The target is a Rieske domain-containing protein from Canalipalpata, possibly just one domain of it: MATEQWQHIGSEETLKTKPCNRLHAEDDKRYDLVLVYVRGQFYAMEAWCSHAGGPLFKGDIEDFNGRPHIQCPWHGYLFDAETGKNQLGIKQEMFPTKVENGQVYVQYRCALCTSPFPKS

The starting binder is a nanobody (VHH) of 112 residues: EVQLVESGGGLVQAGGSLRLSCVASGITISDDRLAWYRQPPGNERDWVATIEDGRTHYADSVKGRFTVSRDNAKNTLYLQMNSLEPEDTATYYCWDLDYDIWGQGTLVTVSS

Residues are numbered sequentially along each chain, without an antibody scheme. The target's site combines an aromatic and nonpolar surface, including Trp48, Pro55, Phe57, Trp74 and His75, with the basic residues Arg22, Lys29, Arg30, Lys58 and Lys119. The nanobody's CDR3 lies across much of it, CDR1 meets target Lys119, and framework Tyr37 and Trp47 join CDR2 Thr50 around target Trp74. All structures and outcomes here are computed predictions, and none has been checked by experiment.

The first design carries W95Q in CDR3, and its predicted affinity is much lower than that of the start. Binder Trp95 rests against target Pro55, Phe57 and Lys58, whereas with glutamine the nanobody cannot be placed reliably. A smaller, polar amide probably cannot replace the broad ring on this surface, and Trp95 stays.

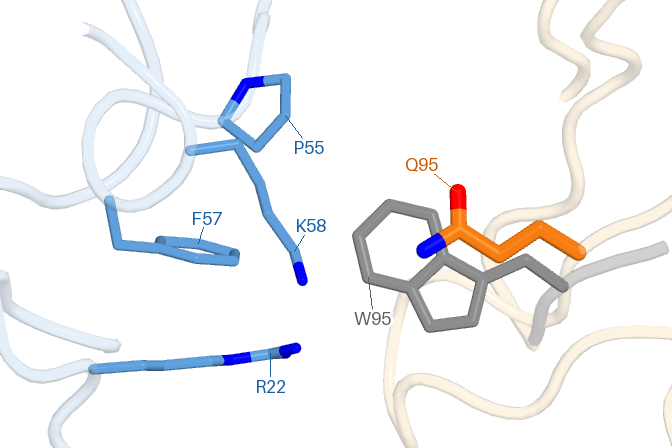
W95Q, with the old side chain in gray, the new one in orange, and target Arg22, Pro55, Phe57 and Lys58 in blue. Only one of the repeated predictions is pictured each time, with dashes for its possible hydrogen bonds; the text follows the consensus of the predictions, so the two can differ.

With D98Y, also in CDR3, predicted affinity is about unchanged. The aspartate touches only target Lys29, while the tyrosine also reaches Arg30 and Trp48 and makes a backbone hydrogen bond to Arg22. Meanwhile binder Thr28 loses its backbone hydrogen bond to target Lys119, and binder Asp32 its salt bridge to the same lysine. Gains and losses may cancel, and the edit is not kept.

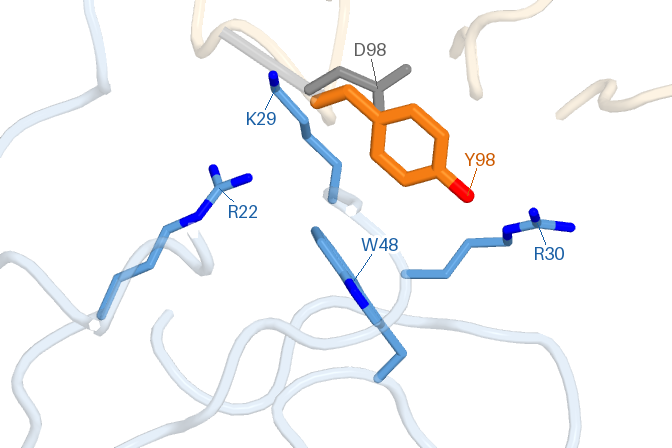
D98Y beside target Arg22, Lys29, Arg30 and Trp48.

In CDR1, I29W lowers predicted affinity. Binder Ile29 only grazes target Lys119, and the tryptophan design has no dependable binding geometry, so the contacts explain little. The bulky ring may disturb the loop, and the starting sequence remains the best design so far.

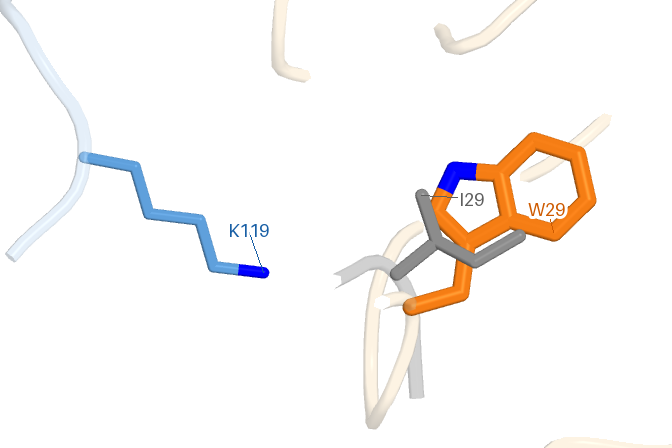
I29W near target Lys119.

Y99D, in CDR3, gives a much lower predicted affinity and is dropped. Binder Tyr99 lies against target Lys119, and although an aspartate might seem a natural partner for lysine, no convincing complex emerges. The likely loss is the ring's contact with the long lysine side chain.

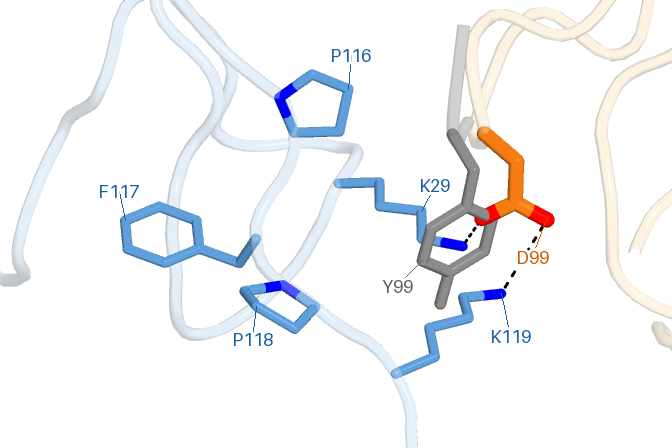
Y99D with target Lys29, Pro116, Phe117, Pro118 and Lys119.

The next design has D98W, and predicted affinity is higher. Where aspartate meets only target Lys29, tryptophan covers Lys29, Arg30 and Trp48 and adds a backbone hydrogen bond to Arg22. Tyrosine reaches the same partners, but tryptophan does so without costing the CDR1 bonds. Its large indole plausibly suits a patch of cationic and aromatic side chains, and this becomes the best design so far.

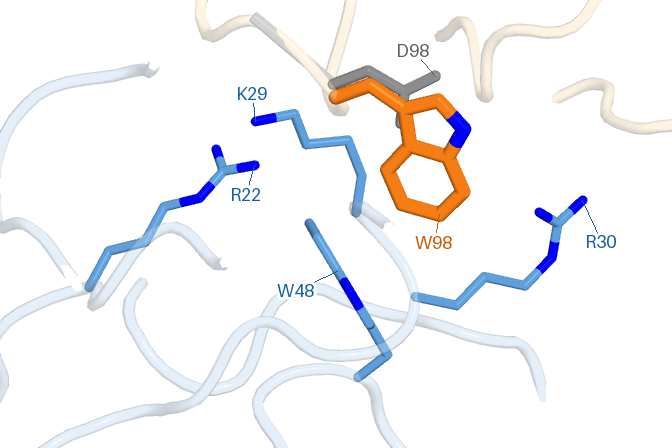
D98W among target Arg22, Lys29, Arg30 and Trp48.

Changing that residue again, W98E makes predicted affinity much lower. The tryptophan's contacts with target Arg22, Lys29, Arg30 and Trp48 give way to a complex too uncertain to interpret. Opposite charge alone seems a poor substitute for ring surface here, so binder Trp98 is retained.

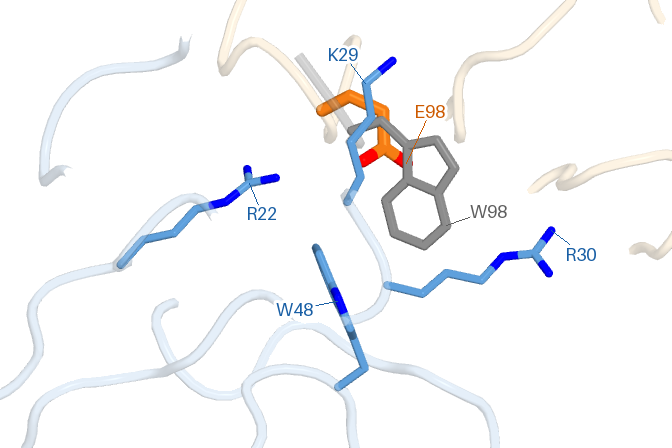
W98E with target Arg22, Lys29, Arg30 and Trp48.

One position earlier, L97Y leaves predicted affinity far below that of the best design so far. Binder Leu97 sits against target Trp48 and Trp74, with its backbone hydrogen-bonded to Arg22. The tyrosine design finds no reliable placement, perhaps because a rigid ring fits badly beside those tryptophans, and it is discarded.

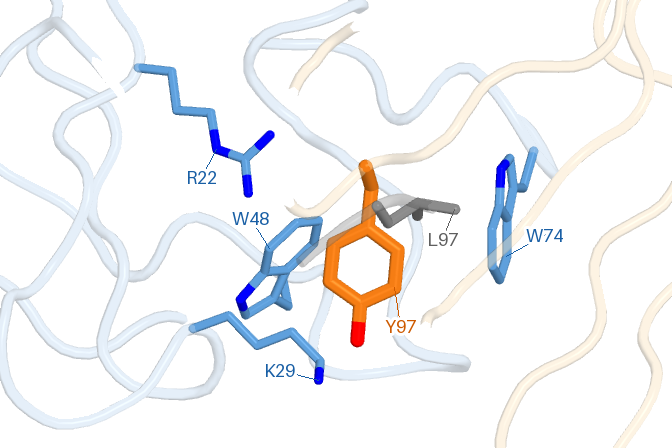
L97Y beside target Arg22, Lys29, Trp48 and Trp74.

In CDR2, T50R yields a lower predicted affinity. Arginine keeps threonine's contact with target Trp74 and adds a hydrogen bond to the backbone of target Gly53. Elsewhere, binder Ala35 now touches Trp74 and binder Asp100 forms a salt bridge with target Lys58. However, binder Arg33 loses its own bond to Gly53, and Thr28 and Asp32 lose theirs to target Lys119. The new arginine seems to displace more useful interactions than it supplies, so the edit is left behind.

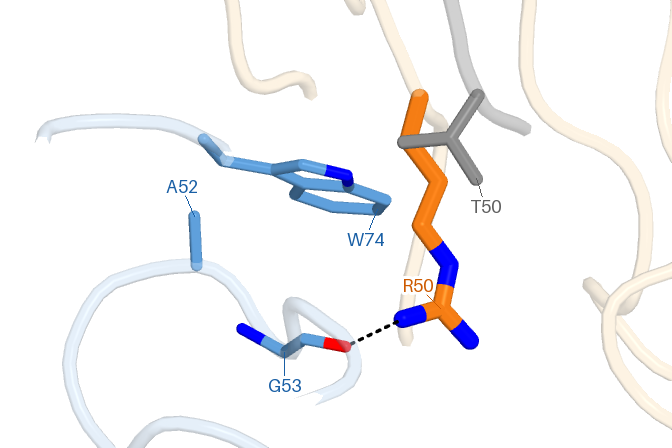
T50R near target Ala52, Gly53 and Trp74.

Back in CDR3, L97M gives a much higher predicted affinity. Methionine has the same target partners as leucine, lying on Trp48 and Trp74 with a backbone hydrogen bond to Arg22, so the contacts alone do not explain the gain. An unbranched, flexible chain with a polarizable sulfur may settle more closely against the rings. The best design so far now carries L97M and D98W.

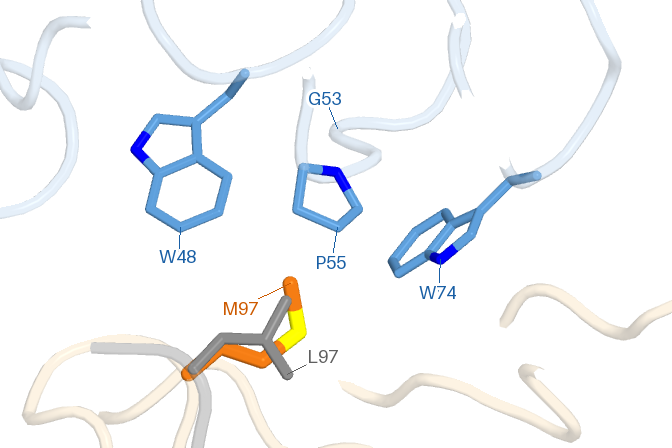
L97M with target Trp48, Gly53, Pro55 and Trp74.

D100N removes a charge from CDR3, and predicted affinity comes out much lower. Binder Asp100 touches target His24, while the asparagine design has no well-defined docking. Since the side chains are nearly the same size, the negative charge may matter near this basic site, though the His24 contact does not establish that. Asp100 stays.

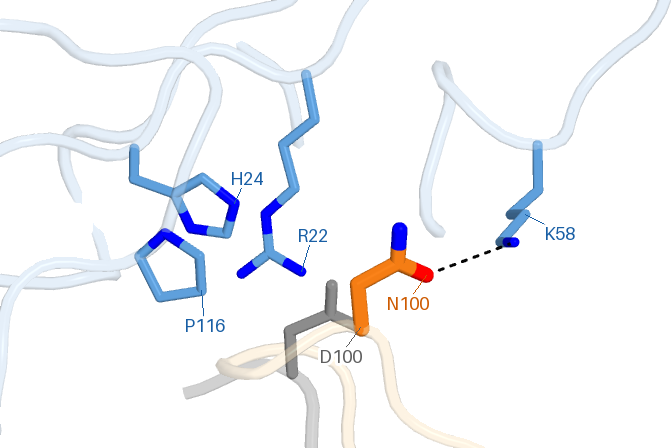
D100N among target Arg22, His24, Lys58 and Pro116.

With M97F, predicted affinity is far lower. Methionine's fit against target Trp48 and Trp74 is replaced by a complex that cannot be modelled with confidence. Phenylalanine fares as tyrosine does here, which points to the ring itself, rather than the hydroxyl, as the problem. Binder Met97 is kept.

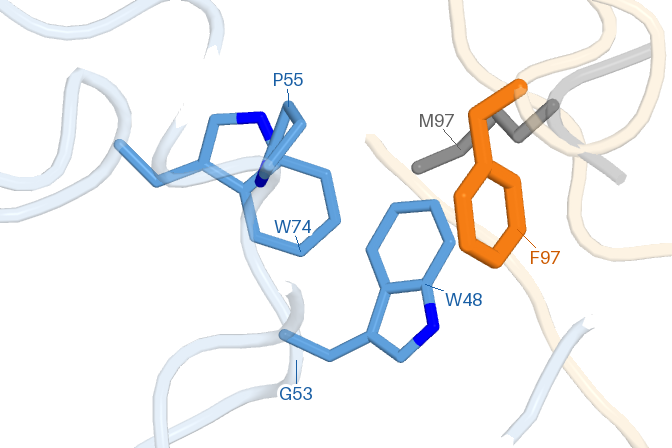
M97F beside target Trp48, Gly53, Pro55 and Trp74.

W95Y exchanges one aromatic residue for another and sharply lowers predicted affinity. Tyrosine still reaches target Lys58 but loses Pro55 and Phe57, and a new backbone hydrogen bond from binder Tyr58 to target His75 does not compensate. Together with the glutamine result, this suggests that the position needs the full span of tryptophan, which remains in place.

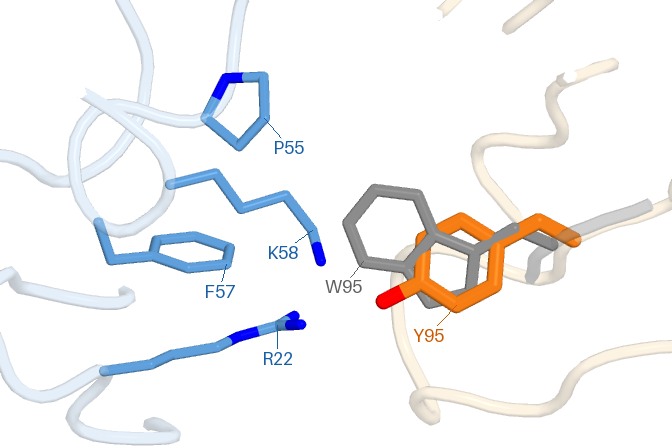
W95Y with target Arg22, Pro55, Phe57 and Lys58.

The design with T50W has a much lower predicted affinity and is set aside. Like threonine, the tryptophan touches target Trp74, and it adds a hydrogen bond to the backbone of target Ala52. These contacts do not account for the drop, but so large a ring may crowd the binder residues already gathered around Trp74.

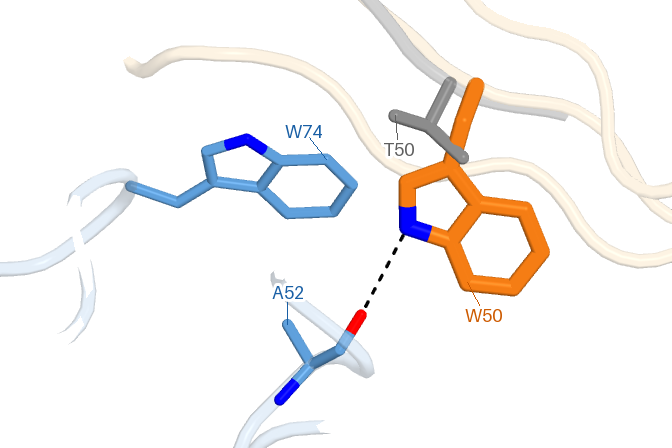
T50W near target Ala52 and Trp74.

Further along CDR2, Y58N leaves predicted affinity essentially the same. Tyrosine and asparagine both merely brush target His75, so this side chain probably contributes little. The edit is not carried forward.

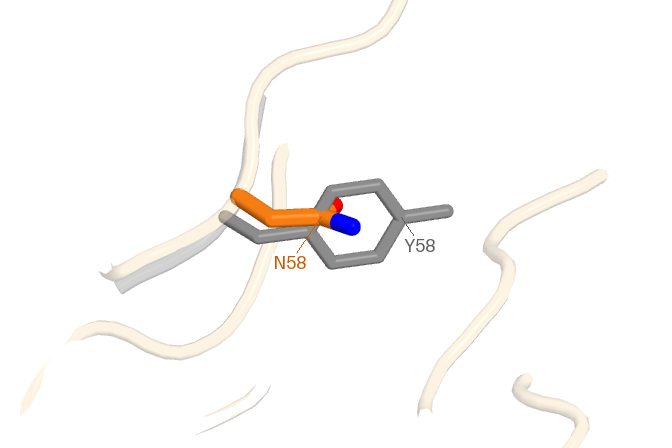
Y58N, with no target residue close enough to be drawn.

For W98T, predicted affinity is much lower. Threonine preserves the backbone hydrogen bond to target Arg22 and the contact with Lys29, but no longer reaches Arg30 or Trp48. Binder Arg33 now touches target Trp48, apparently without replacing what the indole provides, and the tryptophan is retained.

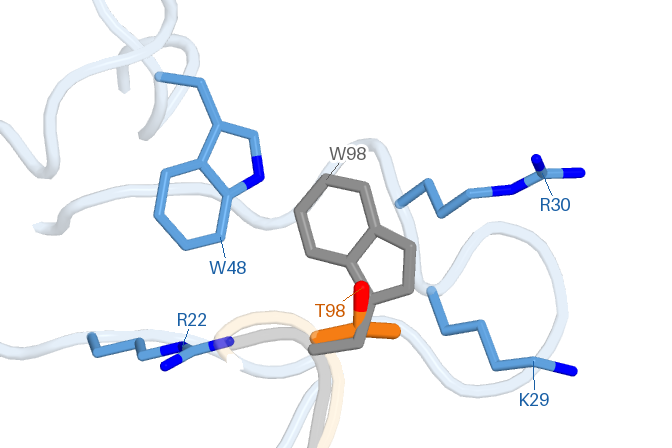
W98T among target Arg22, Lys29, Arg30 and Trp48.

Next door, Y99L also lowers predicted affinity greatly. In the best design so far, binder Tyr99 lies against target Lys29 and Lys119, whereas leucine only skims target Pro116. Binder Ile27 and Thr28 lose their hold on Lys119 too, although binder Tyr58 gains a backbone hydrogen bond to target His75. Tyr99 may help position Lys119 for CDR1, and it stays.

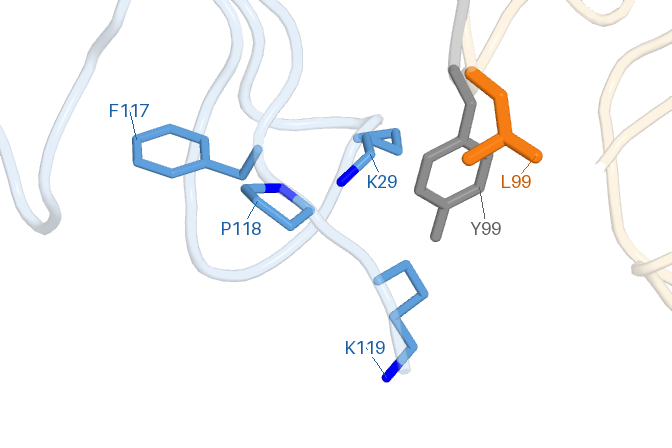
Y99L with target Lys29, Phe117, Pro118 and Lys119.

With T50M, predicted affinity is higher. Methionine contacts target Trp74 as threonine does, and binder Tyr58 gains a backbone hydrogen bond to target His75. That bond also appears in designs that do not improve, so it is unlikely to be the whole reason. More plausibly, methionine adapts to the Trp74 ring without arginine's charge or tryptophan's bulk. T50M joins L97M and D98W in the best design so far.

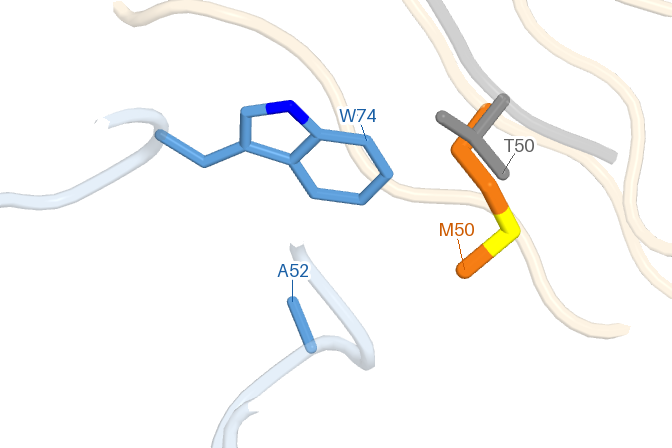
T50M beside target Ala52 and Trp74.

On that background, W98L gives a much lower predicted affinity and is not adopted. Leucine keeps the backbone hydrogen bond to target Arg22 and still touches Lys29, Arg30 and Trp48. Binder Asp31 even gains a backbone hydrogen bond to target Arg30, and binder Arg33 a contact with target Trp48. The list of partners therefore does not explain the loss, which may reflect an aliphatic chain's inability to offer an aromatic face to the cations.

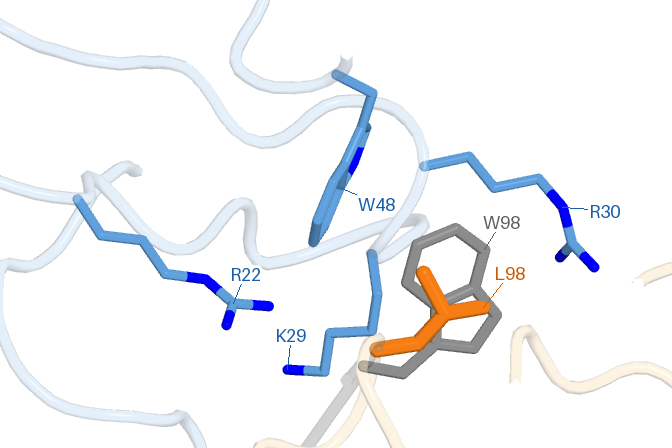
W98L with target Arg22, Lys29, Arg30 and Trp48.

D32E lengthens a CDR1 side chain by one methylene, and predicted affinity is lower. Aspartate forms a salt bridge with target Lys119, while glutamate makes no lasting contact with the target. Binder Thr28 also loses its backbone hydrogen bond to Lys119, and binder Tyr99 its contact with target Lys29. With the charge unchanged, geometry is the likely cause, and Asp32 is kept.

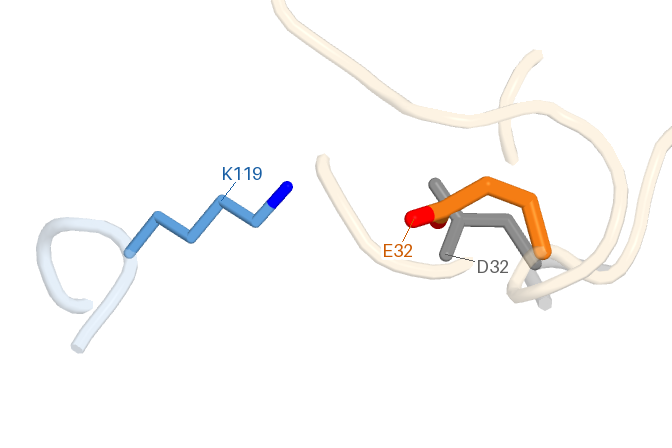
D32E near target Lys119.

The best design overall carries T50M, L97M and D98W, and its predicted affinity is much higher than that of the start, with a confidently modelled interface. Its sequence is: EVQLVESGGGLVQAGGSLRLSCVASGITISDDRLAWYRQPPGNERDWVAMIEDGRTHYADSVKGRFTVSRDNAKNTLYLQMNSLEPEDTATYYCWDMWYDIWGQGTLVTVSS

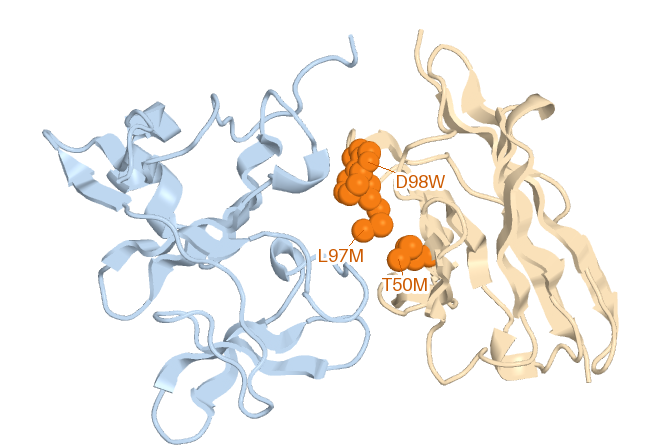
The whole final complex, with the target in pale blue, the binder in pale orange, and the side chains changed by T50M, L97M and D98W as orange spheres.

For this target, the predictions favor a CDR3 that combines broad aromatic side chains with a flexible nonpolar one. Binder Trp95 covers target Pro55, Phe57 and Lys58, binder Trp98 covers target Lys29, Arg30 and Trp48, and binder Tyr99 meets target Lys29 and Lys119. Methionine is the preferred residue of those tried at binder position 97, against target Trp48 and Trp74, and at position 50, against Trp74. Around this core, the predictions favor keeping binder Asp32 for its salt bridge to target Lys119, Asp100 beside target His24, and Ile29 in CDR1, while binder position 58 accepts asparagine as readily as tyrosine.

They disfavor aromatic rings at binder position 97, arginine or tryptophan at 50, smaller side chains at 95 and 98, and loss of the ring at 99. Although the site is rich in lysine and arginine, trading the binder's aromatic residues at 98 or 99 for acids lowers predicted affinity, and an added hydrogen bond does not by itself raise it.